Designing a minibinder against a CAP domain-containing protein from Paracoccus

Target sequence: MGRGHIQTLLIAAWLALPPQSGLPQEASTAQCTPLPPERLSAALQIINRSRSAQGASPLSLHPVLVQAASQQACRMAWQGRLDHGSPPSQRLRSMGYRTSIAAENIGVGPRDENTMVATWMQSPPHRANLVNGRLRDAGLAWAIAANGQTYWALILAAPR

Starting binder sequence: MEIIKVKLKDEIVEMSKEEFKEFLKFKQENVGFDMDEEGIKELIENGDDYLYEMYKEFIKSKK

Predicted complex (target, then binder):
């Protein structure tokens, strides 16, 4: 019986503090940090083991494809959207890599490259891109969206 | 008008020229796989072992 409704005016003054709004979510930006070179090489080795099992030549890392993959992962993380956008061969040509054939695998969710590659391998159209014997070069990247979601891009191509 | 025959894996698939253009657009937009004219010529002449799954998805999308 001794309870009043005086709970809040004093508390409300306290709550003026968190224009939470000011919480540094980094929510307005994506984190587009490159994968370390050793992790790129390790991921490529996993892909190349599967390619060898299918009789395909190993892929080589190519700096233009790594840069293109980074731009793509970063774009998706910024937008919070999983889509291919413009054609990968067109993007590569604009960056000085001439190609007649390109492929791109994208993904959302995995927190490391081994999981991302394994997930693509279990999807027939994505696996087909990974083991396509006409492709020679690769680049892989990820980015972390403001909400913490990870976005991945793998770009594959053959030079003309 | 013209029929394009492409060997996809173990199947020979027939498409009109317009259907073929639609298929090329589908694979680019949904699977991230694109070719220039030389790549398309090689596809038509030599077939491809890797596009059959995309073709099946393309056909389902037209229902």
């Amino acid at each position: 019986m001794g309870r009043g409704h005086i709970q809040t005016l004093l508390i409300a003054a306290w709550l003026a503090l968190p224009p939470q709004s000011g919480l540094p979510q980094e929510a307005s930006t994506a984190q587009c940090t490159p994968l370390p070179p050793e992790r790129l090489s390790a991921a490529l080795q996993i892909i190349n083991r599967s390619r060898s099992a299918q009789g395909a030549s190993p892929l080589s890392l190519h700096p233009v494809l790594v840069q293109a993959a980074s731009q793509q992962a970063c774009r998706m993380a910024w937008q919070g959207r999983l889509d291919h956008g413009s054609p990968p061969s067109q993007r590569l040509r604009s960056m000085g890599y001439r190609t007649s054939i390109a492929a791109e695998n994208i993904g959302v969710g995995p927190r490391d490259e081994n999981t991302m590659v394994a997930t693509w391998m279990q999807s027939p159209p994505h696996r087909a891109n990974l083991v396509n014997g006409r492709l020679r070069d690769a680049g892989l990247a990820w980015a972390i969206a403001a909400n913490g979601q990870t976005y991945w891009a793998l770009i594959l191509a053959a030079p003309r | 008008m013209e029929i394009i025959k492409v060997k996809l894996k173990d199947e020979i698939v027939e498409m009109s020229k317009e259907e073929f253009k639609e298929f090329l657009k589908f694979k680019q937009e949904n699977v991230g796989f694109d070719m220039d004219e030389e790549g398309i010529k090689e596809l038509i002449e030599n077939g491809d072992d890797y596009l059959y799954e995309m073709y099946k998805e393309f056909i389902k999308s037209k229902k």

All structures here are computed, and every outcome is a prediction judged at the modelled interface rather than a measurement.

Step 1. The binder's Asp34 lies in a strand, touching the target's Pro87, Pro88 and Ser89. It hydrogen-bonds to Ser89 and pairs backbones with Ala102. Would Asp34Lys disrupt binding?

Result: Yes, predicted binding is weaker, and the complex cannot be modelled reliably. Lysine is long and positive, and probably cannot accept hydrogen bonds from Ser89 as aspartate does.

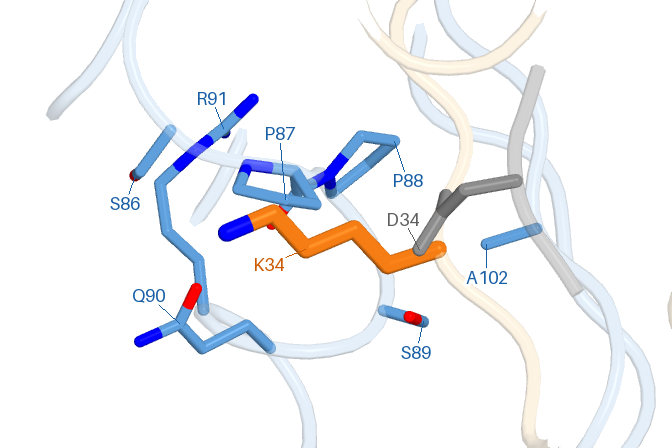
Asp34Lys laid onto the earlier pose near target Pro87, Pro88, Ser89 and Ala102, with the old side chain gray, the new one orange and the target's residues blue. Here and below, any dashes link polar atoms that lie close in one sampled model; only those that persist from model to model count as bonds in the text.

Step 2. The binder's neighbouring Phe33 rests against the target's strand residues Ile101 and Ala103. Is the interaction likely to be reinforced by Phe33Leu?

Result: No, it is likely left about as is, and the starting design stays the current lead. Leucine keeps the same contacts, while binder Glu38 settles against target Arg160. This nonpolar patch apparently does not need an aromatic ring.

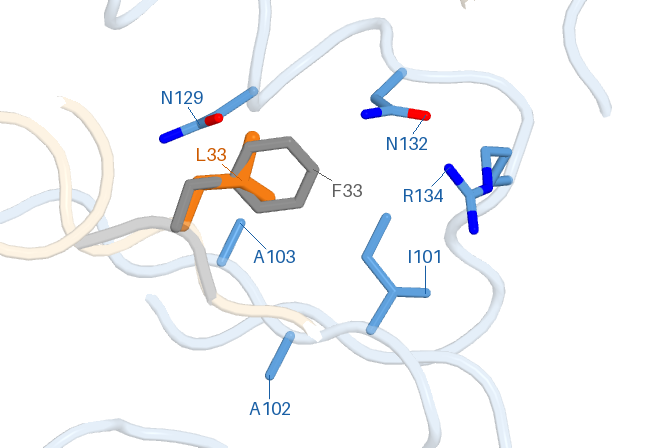
Phe33Leu beside target Ile101, Ala102 and Ala103.

Step 3. If the current lead acquires Asp34Asn, altering the binder's hydrogen-bonding partner for target Ser89, which way would binding move?

Result: Downward, most likely, with no dependable pose. Asparagine is close to aspartate in shape, which suggests that the negative charge, or having both oxygens available as acceptors, matters here.

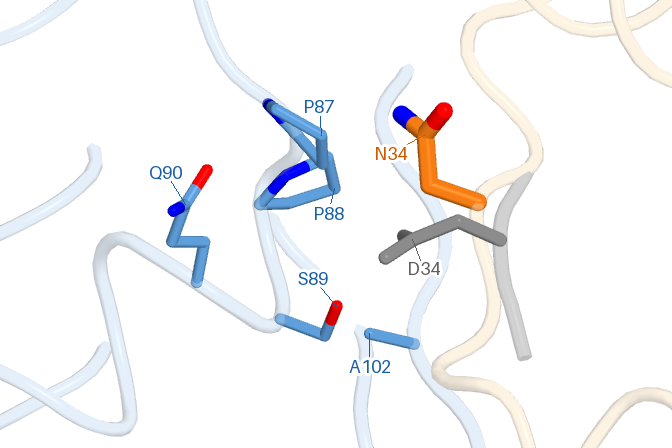
Asp34Asn near target Pro87, Pro88, Ser89 and Ala102.

Step 4. Val31, in the binder's first helix, touches target Pro125 and hydrogen-bonds through its backbone to Asn129. Should we expect Val31His to boost binding?

Result: Yes, a boost is likely, and this variant becomes the current lead. The partners are unchanged, so they do not explain the gain, though histidine's flat ring may cover the proline better.

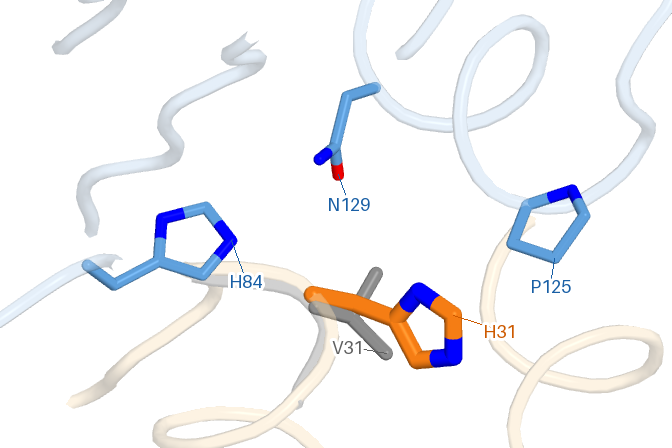
Val31His with target His84, Pro125 and Asn129.

Step 5. The binder's His31 now meets target Pro125 and Asn129. How would you characterise the effect of His31Ser?

Result: Unfavourable, as predicted binding suffers. The backbone bond to Asn129 survives, but the Pro125 contact goes. Serine is probably too small to reach a surface that valine and histidine both touch.

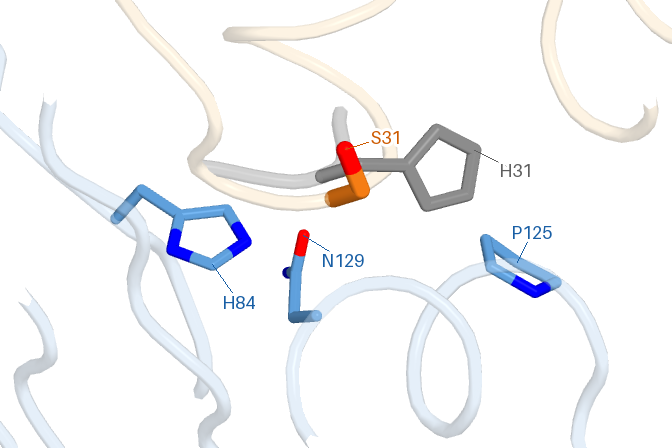
His31Ser with target His84, Pro125 and Asn129.

Step 6. Glu53, in the binder's third helix, leans on target Pro124. Would Glu53Arg disrupt binding?

Result: Yes, binding is predicted to weaken. Arginine finds no lasting partner, and binder Tyr50 loses its contact with target Val131 and its hydrogen bond to Gly133. The longer, oppositely charged side chain may unsettle how this helix sits.

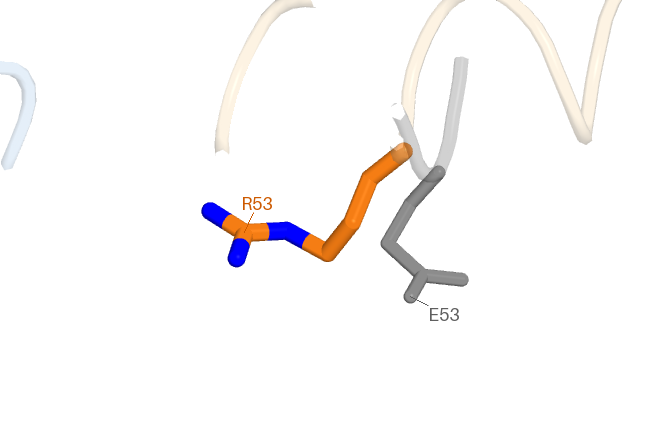
Glu53Arg, with the old binder laid onto the new pose and no target residue close enough to draw.

Step 7. The binder's Gln28 touches target Pro87, and His31 meets Pro125 and Asn129. Binder Tyr50 lies against target Val131, Asn132 and Gly133, hydrogen-bonding to the backbone of Gly133. Is the interaction likely to be reinforced by Gln28Lys + His31Gly + Tyr50Phe?

Result: No, it is likely undermined severely, and no reliable pose emerges. Glycine removes the side chain facing Pro125 and phenylalanine lacks tyrosine's hydroxyl, but no single replacement can be blamed.

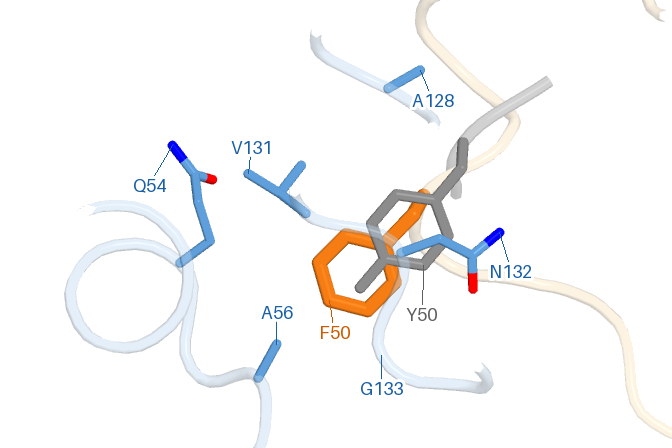
Tyr50Phe, one of this step's replacements, near target Val131, Asn132 and Gly133.

Step 8. In the current lead, Asp34 touches target Pro87 and Pro88 and bonds to Ser89 and Ala102. With Asp34Ile, which way would binding move?

Result: Sharply downward, most likely, and the binder's placement becomes uncertain. Isoleucine might seem to suit the prolines, but its side chain cannot hydrogen-bond. Together with lysine and asparagine, it points to a specific preference for aspartate.

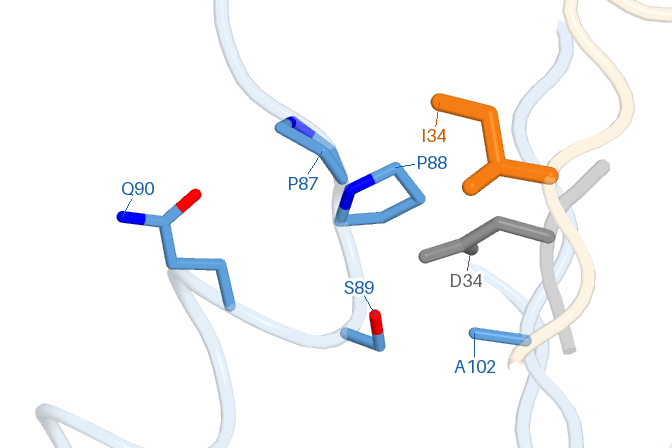
Asp34Ile near target Pro87, Pro88, Ser89 and Ala102.

Step 9. Tyr50, in the binder's third helix, spans target Val131, Asn132 and Gly133. Should we expect Tyr50Ser to boost binding?

Result: No, expect a decline. Serine touches target Ala128 and hydrogen-bonds to Asn132, as binder Asp48 now does too, but Val131 and Gly133 are let go. The new polar bonds apparently fail to repay the lost nonpolar contact.

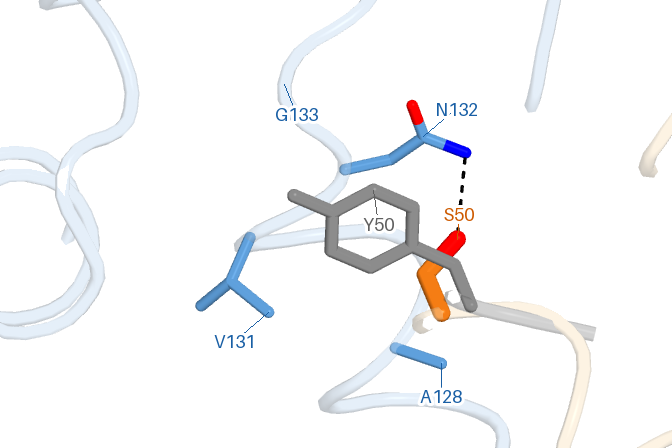
Tyr50Ser with target Ala128, Val131, Asn132 and Gly133.

Step 10. Starting again from the binder's Tyr50 and its hold on target Val131 through Gly133, how would you characterise Tyr50Pro?

Result: Favourable, as predicted binding improves, and this becomes the current lead. Proline nestles against target Ala128, Val131 and Asn132. Binder Asp48 gains a hydrogen bond to Asn132, and the backbone of binder Gly39 gains one to target Arg134. Unlike serine, the compact nonpolar ring keeps Val131, which may explain the difference. The Gly133 bond seems dispensable.

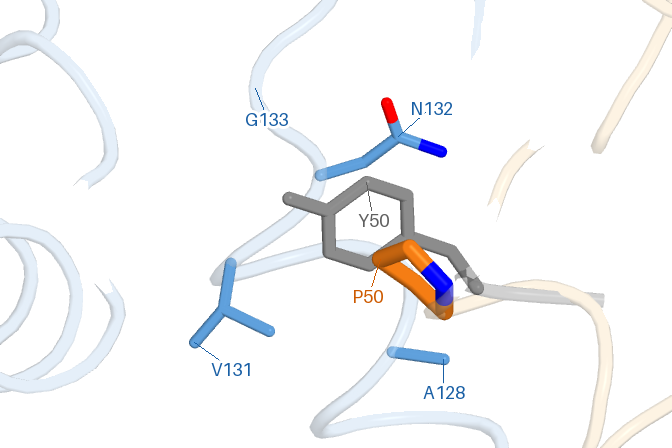
Tyr50Pro with target Ala128, Val131, Asn132 and Gly133.

Step 11. Asp48, in a binder loop, hydrogen-bonds to target Asn132 and forms a salt bridge with Arg134. Would Asp48Asn disrupt binding?

Result: Yes, the predicted loss is large. Asparagine only grazes Arg134, binder Gly39 loses its bond to that arginine, and Pro50 leaves Val131 and Asn132. New hydrogen bonds from binder Gln28 to target Gly85 and from binder Gly32 to target His84 do not compensate. In this particular sequence, removing the charge seems to let the binder shift.

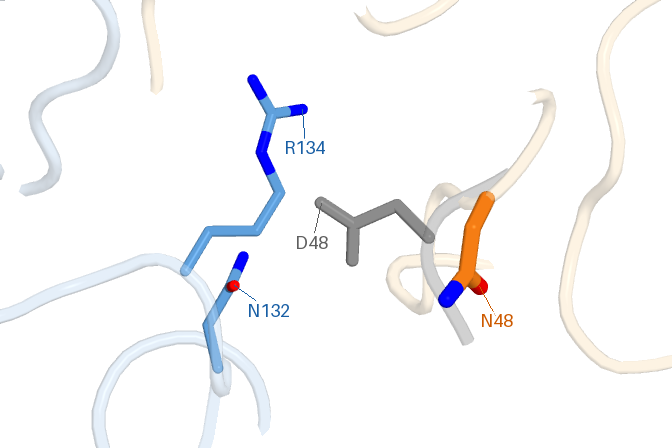
Asp48Asn with target Asn132 and Arg134.

Step 12. The binder's strand residue Met35 touches target Ile101, and Glu53 touches Pro124. Glu38, in the binder's second helix, contacts target Ser100 and forms a salt bridge with Arg160. Is the interaction likely to be reinforced by Met35Phe + Glu38Asp + Glu53Leu?

Result: No, it is likely weakened greatly, with no trustworthy model of the complex. A rigid ring could crowd Ile101, or a shorter acid could fall short of Arg160, but the effects cannot be separated.

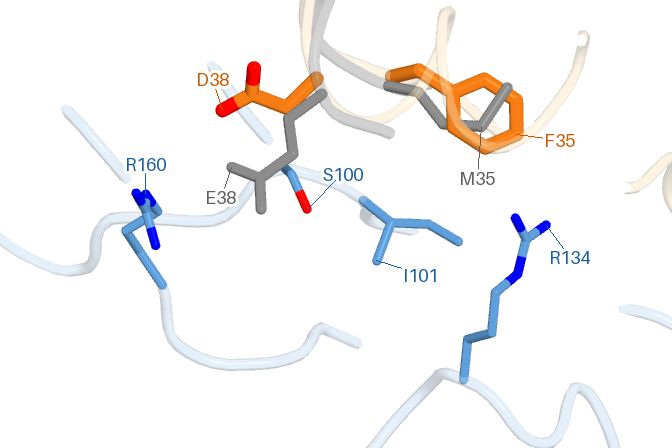
Met35Phe and Glu38Asp near target Ser100, Ile101, Arg134 and Arg160.

Step 13. The binder's Phe33 still covers target Ile101 and Ala103. If the current lead takes on Phe33Gln, which way would binding move?

Result: Steeply downward, most likely, and the pose is no longer dependable. Since leucine is tolerated here, the probable cause is a polar amide placed against a nonpolar patch.

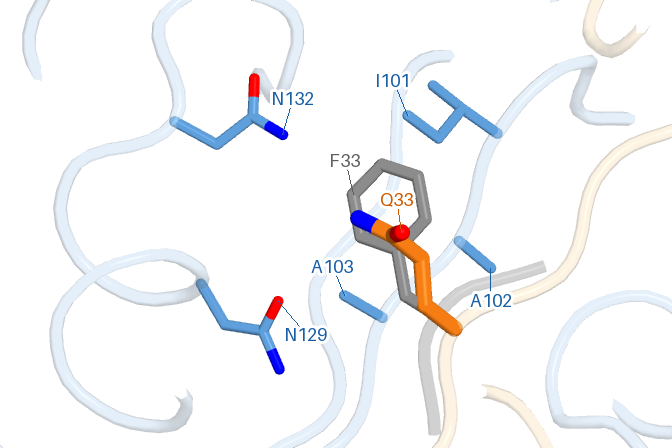
Phe33Gln near target Ile101, Ala102 and Ala103.

Step 14. The binder's Asp48 links its loop to target Asn132 and Arg134. Should we expect Asp48Pro to boost binding?

Result: No, expect a large decline, with no settled binding position. Proline's side chain offers no hydrogen bond to Asn132, and its ring may force the loop out of shape.

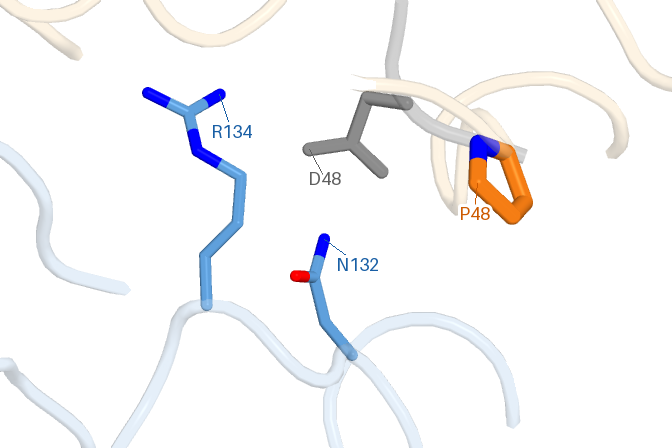
Asp48Pro laid onto the earlier pose near target Asn132 and Arg134.

Step 15. Lys27, in the binder's first helix, has no lasting target contact. Binder Phe33 covers target Ile101 and Ala103, and Asp48 engages Asn132 and Arg134. How would you characterise Lys27Met + Phe33Leu + Asp48Asn?

Result: Strongly favourable, as predicted binding improves greatly, and all three replacements enter the current lead. Met27 also stays clear of the target, Leu33 keeps the same partners, and Asn48 holds Asn132 without the salt bridge. Binder Met54 gains contact with target Pro125, while Gly39 loses its bond to Arg134.

These contacts do not readily explain so large a gain. Alone, Phe33Leu is neutral in the starting design and Asp48Asn is harmful in step 11, while Lys27Met is never tried by itself. The credit belongs to the combination, and a charge at binder position 48 is evidently not always needed.

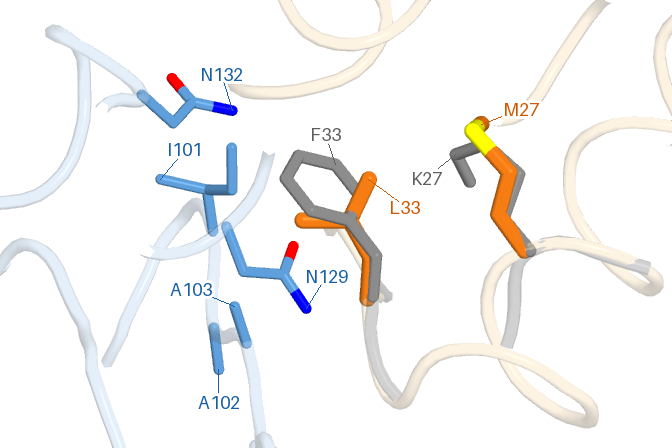
Phe33Leu and Lys27Met, with target residues including Ile101, Ala102 and Ala103.

Step 16. Gly32, in the loop just before the binder's contacting strand, pairs its backbone with target Glu104. Would Gly32Val disrupt binding?

Result: Yes, predicted binding drops sharply. Valine keeps the backbone bond and adds contacts with target His84, Pro88 and Glu104. However, binder Gln28 loses Pro87, and Asp34 loses Pro88 and its bond to the Ser89 backbone. The added bulk probably wedges these neighbours away from the target.

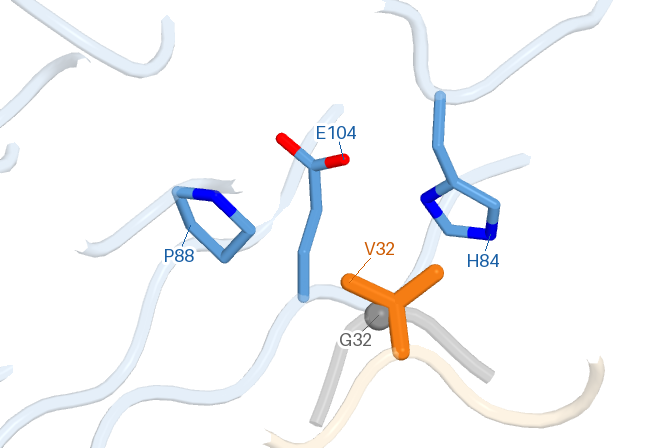
Gly32Val with target His84, Pro88 and Glu104.

The best design overall comes from step 15 and carries Lys27Met + Val31His + Phe33Leu + Asp48Asn + Tyr50Pro. It is predicted to bind far better than the start, with a confidently modelled interface.

Final binder sequence: MEIIKVKLKDEIVEMSKEEFKEFLKFMQENHGLDMDEEGIKELIENGNDPLYEMYKEFIKSKK

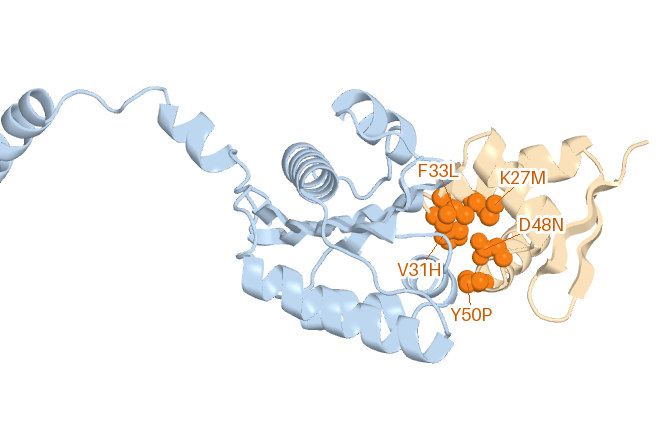
The whole final complex, with the target pale blue, the binder pale orange and the side chains that differ from the start as orange spheres.

The predictions favour a binder whose positions 32, 34 and 36 pair backbones with the target's Glu104, Ala102 and Ser100. Along that stretch, they favour glycine at 32, a nonpolar leucine or phenylalanine at 33 over target Ile101 and Ala103, and aspartate at 34 for Ser89. The best design also keeps Met35 against target Ile101 and has acidic side chains facing the target's arginines, with Asp36 and Glu38 at Arg160 and Glu42 at Arg134, though none of these is tested alone.

Along the target's helix, the models favour histidine at binder position 31 against Pro125, proline at 50 against Ala128, Val131 and Asn132, and glutamate at 53 beside Pro124. Position 48 does best with a side chain that hydrogen-bonds to Asn132, with asparagine succeeding only alongside Met27 and Leu33. The predictions argue against bulk at 32, a polar amide at 33, replacing Asp34, serine at 31 or 50, proline at 48 and arginine at 53.